Client: The site on this response regulator from Alphaproteobacteria puts greasy leucine, isoleucine and methionine side chains next to serines and acidic residues. How does a small binder cover the grease while satisfying the polar groups?

The target sequence is MKRSADDGERRVLVVEDSLLIAMDMESLVGDCGCRVVGPVADVASGLEVARQHELDGALLDINLGDERVWPVAELLDQQGVPFVLTTGYSSSEIPPRFGDREVLQKPVALEDLQRALGLIGVLPN

The starting binder, a helical miniprotein, is MEDEFLENFVYVRRVLRRNIAKFPPKEKEKIIDEIRELFKDKDDDKIFELLKKEIDEYFEKKKKQ

Predicted starting complex, target first:
């Protein structure tokens, strides 16, 4: 485990409105050897963090209470920041432009997160 | 996949035990409310109360440090 956040550690934004799940995601991302930026709970905060920090990747919960995460996904896409989507029990339509992104079902298992982060280039292989 | 009630209990307890130290004390009631929602339609108030007790005891211990 790295002692310093700036020692080449990958920076991963987590956008998740459940405090319980956000805590879990923070630990799982840390287990992958990445540093969590956030976690943040809404679209406005996600946009703010994406504007203020250099990010290597993100985990985006599709449903954030009454909001959908898509404005954050759009900004990250414009910035060239890869991301993985997470989803709960409900169906959500994914805009066609994001239709081939990695999607993980909550609760997320570590091995599935590691694989997804590897596929999008956040984790080295 | 969800073995309904037991999986929720095991998941919540694992997450709490690993992560509660990162949690700001002022948000204690929010996490309790989230757990309450997970079990509100279940006929097992004892599991929720067990989890709540664990949270309350953690934050009481932290105040005494």
């Amino acid at each position: 485990m790295k002692r310093s956040a700036d020692d080449g550690e990958r920076r991963v934004l987590v956008v998740e409105d459940s405090l319980l799940i956000a805590m879990d995601m923070e630990s799982l991302v840390g287990d992958c050897g990445c540093r969590v930026v956030g976690p943040v709970a809404d679209v406005a905060s996600g946009l703010e963090v994406a504007r203020q920090h250099e990010l290597d990747g993100a985990l985006l919960d599709i449903n954030l209470g009454d909001e959908r995460v898509w404005p954050v996904a759009e900004l990250l896409d414009q910035q060239g920041v890869p991301f993985v989507l997470t989803t709960g029990y409900s169906s959500s339509e994914i805009p066609p432009r994001f239709g081939d992104r990695e999607v993980l079902q909550k609760p997320v298992a570590l091995e599935d997160l590691q694989r997804a982060l590897g596929l999008i280039g956040v984790l080295p292989n | 996949m969800e073995d309904e009630f037991l999986e929720n209990f095991v998941y919540v307890r694992r997450v709490l035990r690993r992560n509660i130290a990162k949690f700001p004390p002022k948000e204690k009631e929010k996490i309790i409310d989230e757990i309450r929602e997970l079990f509100k339609d279940k006929d097992d108030d004892k599991i929720f109360e067990l989890l709540k007790k664990e949270i309350d005891e953690y934050f009481e211990k932290k105040k005494k440090q």

Consultant: We can follow that through successive changes to the binder, each compared with the baseline, the best design so far. All structures and binding effects here are computed estimates, with no experiment behind them.

Client: The first round is F59L, in helix 3, where F59 has no steady target contact. Would the variant bind less well than the baseline?

Consultant: Yes, it is predicted to, and no reliable bound arrangement emerges. Contacts don't explain this; perhaps the ring supports the binder's own fold.

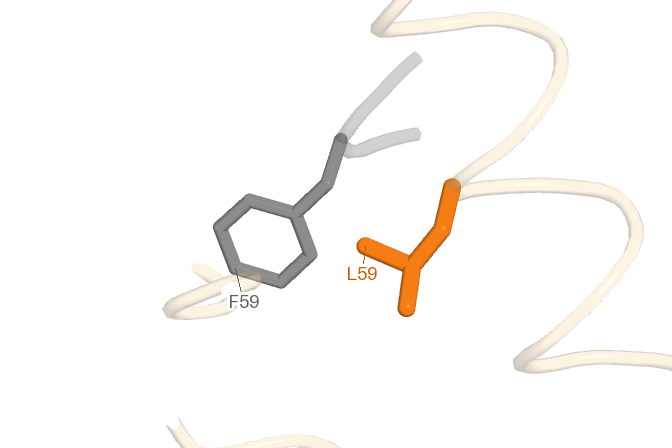
F59L, with no target residue near enough to draw; close-ups show old side chains gray, new ones orange and target residues blue. Each close-up shows one of several predicted models, with close polar atoms joined by dashes; the discussion ignores those that don't recur across predictions.

Client: Y11, in helix 1, hydrogen-bonds to target D24 and rests against D24 and P107. Suppose we introduce Y11W. What happens to binding?

Consultant: It is predicted to improve, so Y11W enters the baseline. Tryptophan keeps those contacts and also reaches target L20 and I21. Its broader ring probably covers more nonpolar surface while still offering the aspartate a hydrogen-bond donor.

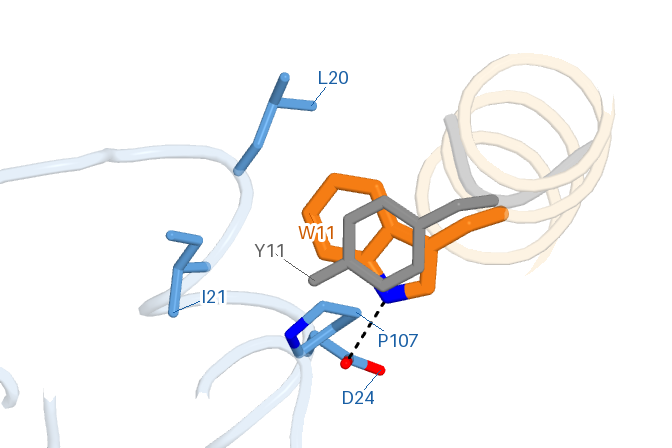
Y11W with target L20, I21, D24 and P107.

Client: Next is V15A+R18E+E27Y+I35K. In helix 1, V15 touches target L20 and D24, while R18 touches S27 and forms a salt bridge with D31. In helix 2, E27 meets target L19 and I35 meets L20. Does this improve or spoil binding?

Consultant: It spoils predicted binding badly, leaving no credible complex. An acid facing target D31, a charge beside L20 and a smaller side chain at binder position 15 are all plausible causes, but they can't be separated here.

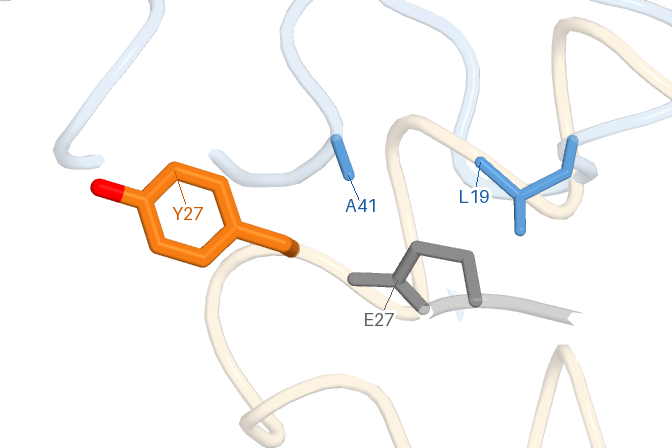
E27Y laid onto the earlier pose, with target L19 and A41.

Client: F23, in a binder loop, lies against target L19 and M23. Would F23L bind less well?

Consultant: No, it is expected to bind better, and we keep it. Leucine only grazes those residues, but binder V15 and I31 now reach target M23. Removing the ring may let its neighbours settle closer.

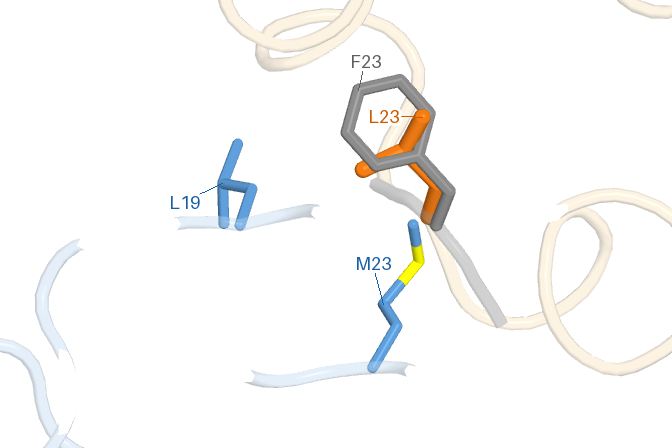
F23L with target L19 and M23.

Client: E34, in helix 2, touches target S18 and L19, and hydrogen-bonds to S18 and the backbone of L19 and L20. What would follow from E34A?

Consultant: Predicted binding weakens sharply, with no dependable placement on the target. The glutamate probably caps the start of a target helix, where backbone NH groups need acceptors. Alanine's side chain offers none.

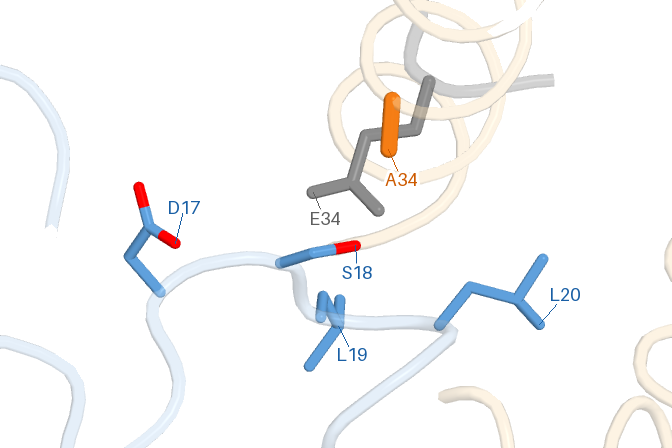
E34A with target D17, S18, L19 and L20.

Client: V12, in helix 1, just brushes target L20. Tell me whether V12Y helps or hurts.

Consultant: It hurts greatly in the predictions. Tyrosine does pack against target L20, but the binder shifts. Binder L16 gains contact with L20 and binder R18 pairs with D24, while W11 loses its hold on both target residues. The ring seems to displace more valuable contacts.

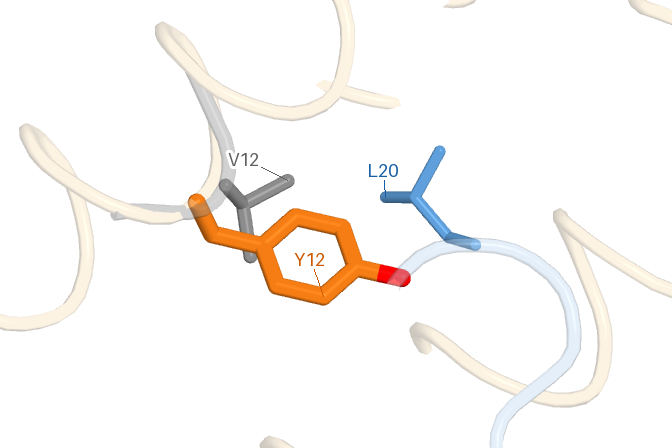
V12Y with target L20, the old binder laid onto the new pose.

Client: Now E7K+N19G+E27Q. In helix 1, E7 has no steady contact, while N19 touches target M23 and hydrogen-bonds to S27. Binder E27 rests on target L19. Would this bind less well?

Consultant: No, modelled binding improves, and all three carry forward. K7 stays clear, G19 skims target M23 without the S27 bond, and Q27 still meets L19. Binder K30 gains a hydrogen bond to the target's D17 backbone. Less negative charge might suit this acidic site, though no single change can take the credit.

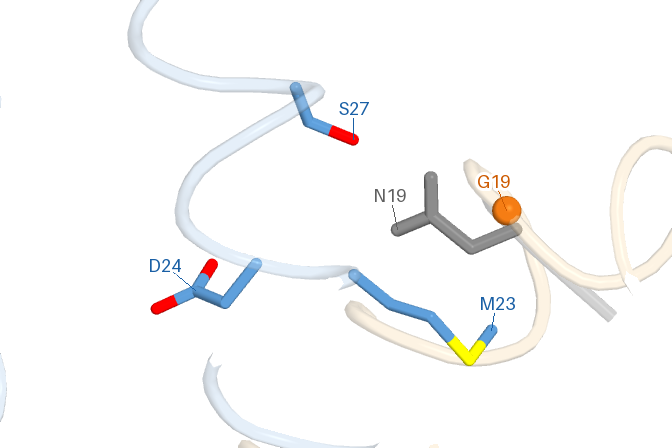
N19G with target M23, D24 and S27.

Client: L16, in helix 1, now has only slight contact with target M23. Suppose we make L16R?

Consultant: Binding is expected to fall steeply, and no convincing complex forms. So faint a contact hardly explains that. Leucine may fill a confined, nonpolar space that a longer, charged side chain disrupts.

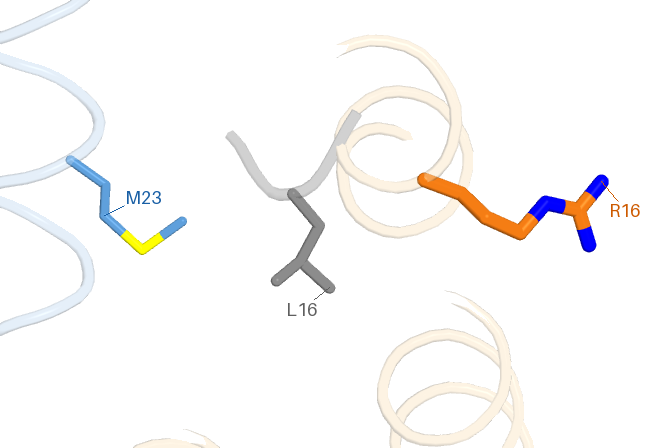
L16R laid onto the earlier pose, with target M23.

Client: E2, at the start of helix 1, makes no lasting target contact. Does E2R improve or spoil binding?

Consultant: Neither, by prediction, so the baseline stands. Arginine stays off the target too, which suggests that added positive charge does little this far out.

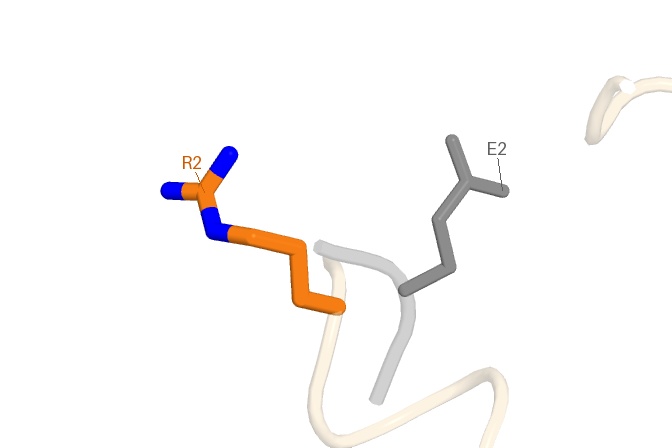
E2R, with no target residue near enough to draw.

Client: Binder I35 sits against target L20. Would I35E bind less well?

Consultant: Yes, far less well in the model, which cannot place it with confidence. Burying a carboxylate against leucine is probably costly. The earlier lysine variant fits a need for a nonpolar residue here, though it carried other changes.

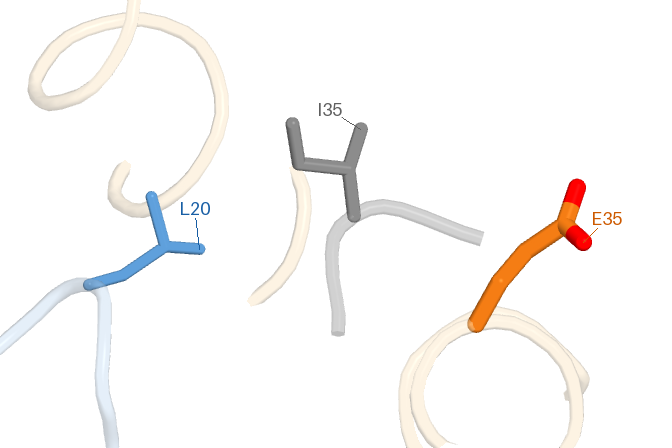
I35E laid onto the earlier pose, with target L20.

Client: Back to binder L16, at the edge of target M23. What would L16W do?

Consultant: Predicted binding drops heavily, again without a trustworthy pose. Tryptophan is hydrophobic, so charge alone can't explain both results here. Limited room would fit both.

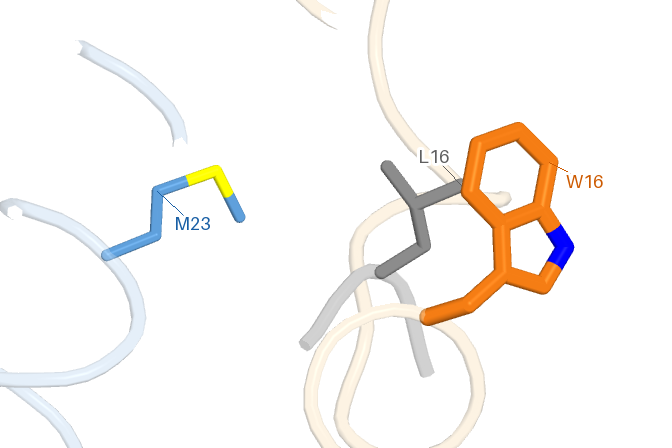
L16W with target M23.

Client: Binder R18 lies against target S27 and pairs with D31. Is R18P a gain or a loss?

Consultant: A large predicted loss. Proline has no steady target contact. It removes the salt bridge and probably distorts helix 1 as well, so we can't assign the whole cost to charge.

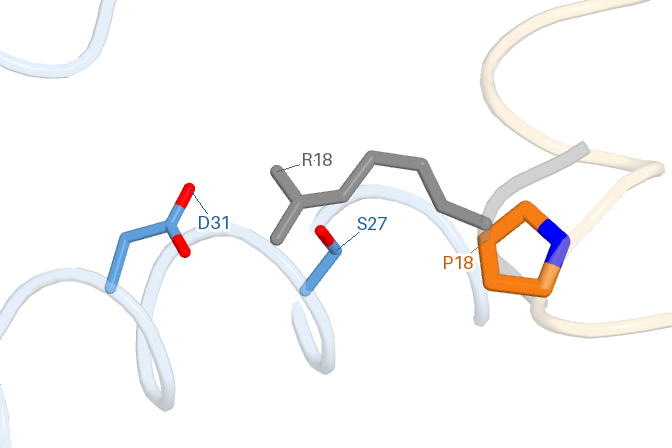
R18P with target S27 and D31.

Client: Binder E34 both touches and hydrogen-bonds to target S18, L19 and L20. Would E34M bind less well?

Consultant: Yes, the expected decline is severe, and the binder finds no settled position. Methionine has similar reach but accepts hydrogen bonds poorly, so filling the space is apparently not enough.

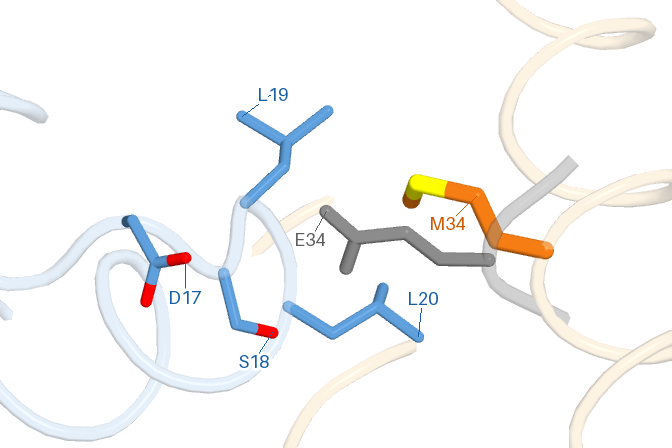
E34M with target D17, S18, L19 and L20.

Client: Suppose we introduce V15L+K22R+E34D+I35Y. V15 touches target L20, M23 and D24, and K22, in helix 1, pairs with target E26. E34 has its hydrogen bonds, and I35 meets target L20. What happens?

Consultant: Modelled binding becomes much weaker, with no reliable docking. Aspartate keeps the charge but may be too short, while leucine and tyrosine could crowd target L20. None of these effects is isolated.

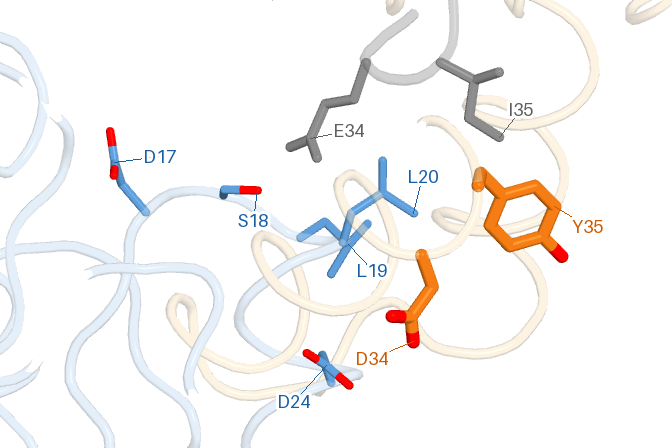
E34D and I35Y laid onto the earlier pose, with target D17 through L20 and D24.

Client: And E34T, replacing that same glutamate bonded to target S18 and the nearby backbone: does it help or harm?

Consultant: It does considerable harm in the predictions. Threonine touches target L20 but makes none of the hydrogen bonds. Taken with the other replacements, this suggests the position needs both glutamate's length and its carboxylate.

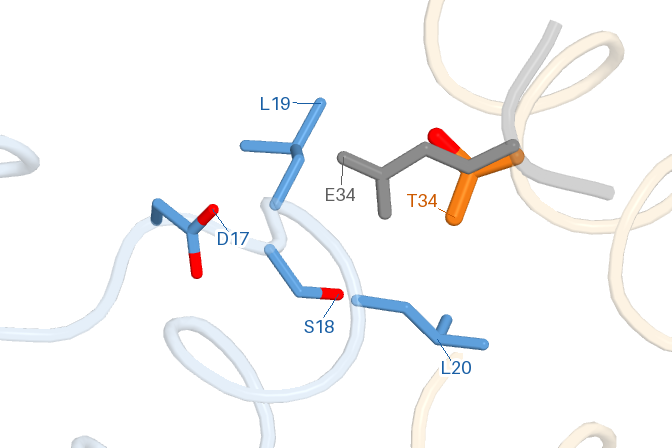
E34T with target D17, S18, L19 and L20.

Client: Next is L16Y+R18Y+K30G+E34H. L16 grazes target M23, and R18 engages S27 and D31. K30, in helix 2, touches target L19 and bonds to the D17 backbone, while E34 holds S18 through L20. Would this bind less well?

Consultant: Yes, it is computed to be far weaker and lacks a clear bound pose. It gives up the salt bridge and the glutamate's hydrogen bonds together, and adds bulk at binder position 16. Any of these might suffice.

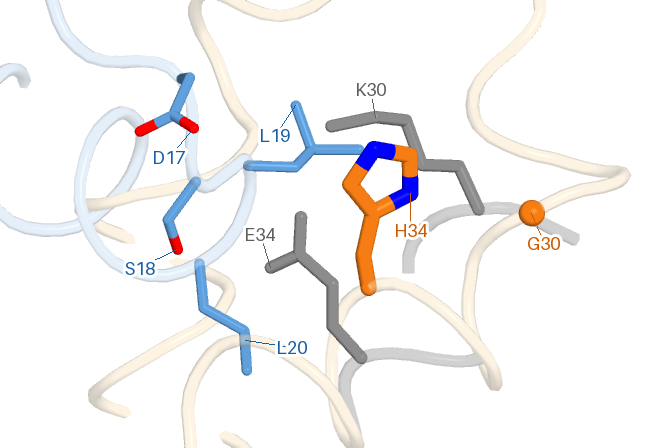
E34H and K30G laid onto the earlier pose, with target D17 through L20.

Client: What would happen with V12I+L16F+R18K? V12 currently contacts target L20, L16 skims M23, and R18 meets S27 and D31.

Consultant: Binding is predicted to weaken greatly. K18 keeps arginine's contacts, F16 packs against target L20 and M23, and binder R14 pairs with target D24. However, I12 and V15 both lose target L20. The larger side chains may pry helix 1 out of position, though the individual effects are unknown.

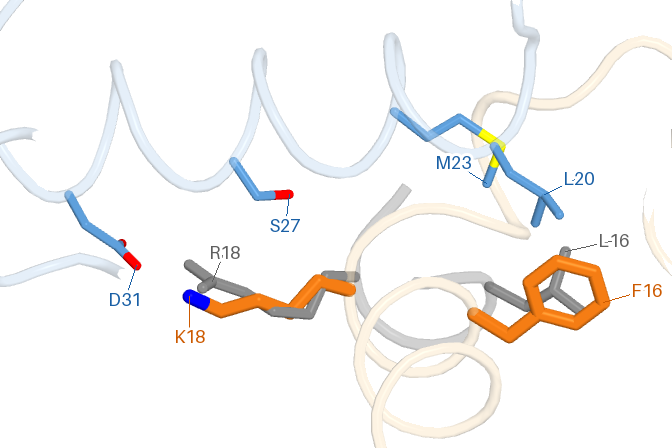
R18K and L16F with target L20, M23, S27 and D31.

Client: L50, in helix 3, has no steady contact with the target. Does L50E improve or spoil things?

Consultant: Predicted binding is about the same, so we leave it out. E50 also stays clear. Binder K30 loses its bond to the target's D17 backbone, suggesting that bond matters little.

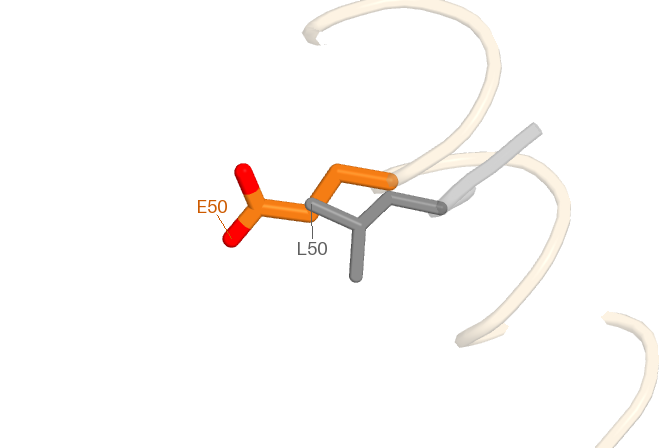
L50E, with no target residue near enough to draw.

Client: Consider F5I+R17D+K30Q+I31L. F5 and R17, in helix 1, make no steady contact. K30 touches target L19 and bonds to the D17 backbone, and I31, in helix 2, touches L19 and L20. Would this bind less well?

Consultant: No, it is predicted to bind better and becomes the baseline. Binder I5 and D17 stay off the target, Q30 keeps target L19 without the hydrogen bond, and L31 keeps only L20. These contacts don't explain the gain, and no change is tested alone.

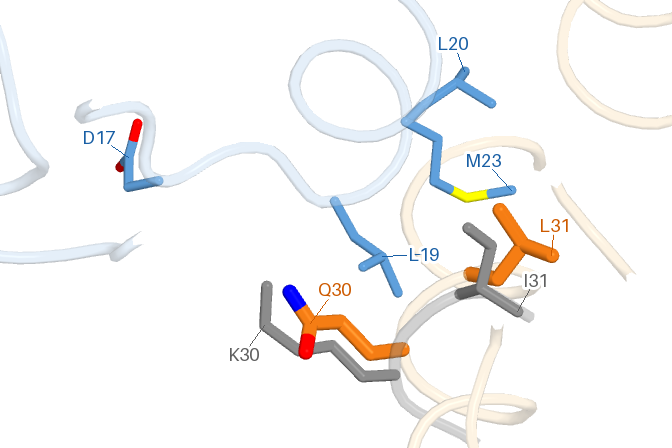
I31L and K30Q with target D17, L19, L20 and M23.

Client: Which design is best overall?

Consultant: That last one, carrying F5I+E7K+Y11W+R17D+N19G+F23L+E27Q+K30Q+I31L. It is predicted to bind far better than the starting design, with a confidently modelled interface.

Its sequence is MEDEILKNFVWVRRVLDRGIAKLPPKQKEQLIDEIRELFKDKDDDKIFELLKKEIDEYFEKKKKQ

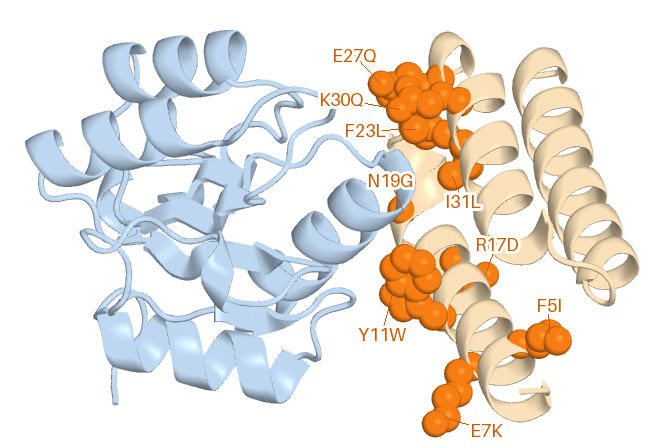
The final complex, with the target pale blue, the binder pale orange and side chains that differ from the start as orange spheres.

Client: So what does this target want from a binder?

Consultant: The predictions favor nonpolar cover held in place by precise polar contacts. Binder position 34 needs glutamate, bonding to target S18 and the backbone of L19 and L20. Position 11 favors tryptophan, spanning target L20, I21 and P107 while bonding to D24. Position 18 suits arginine, facing target D31.

Around target L20, the predictions favor modest aliphatic side chains: binder V15, L31 and I35. Target L19 is covered by binder Q27, Q30 and L23, where leucine does better than phenylalanine.

They argue against replacing binder E34, enlarging V12 or L16, and putting charge at 35 or proline at 18. Away from the interface, binder positions 2 and 50 tolerate the changes tried, but F59 is best kept, even though it has no steady contact with the target.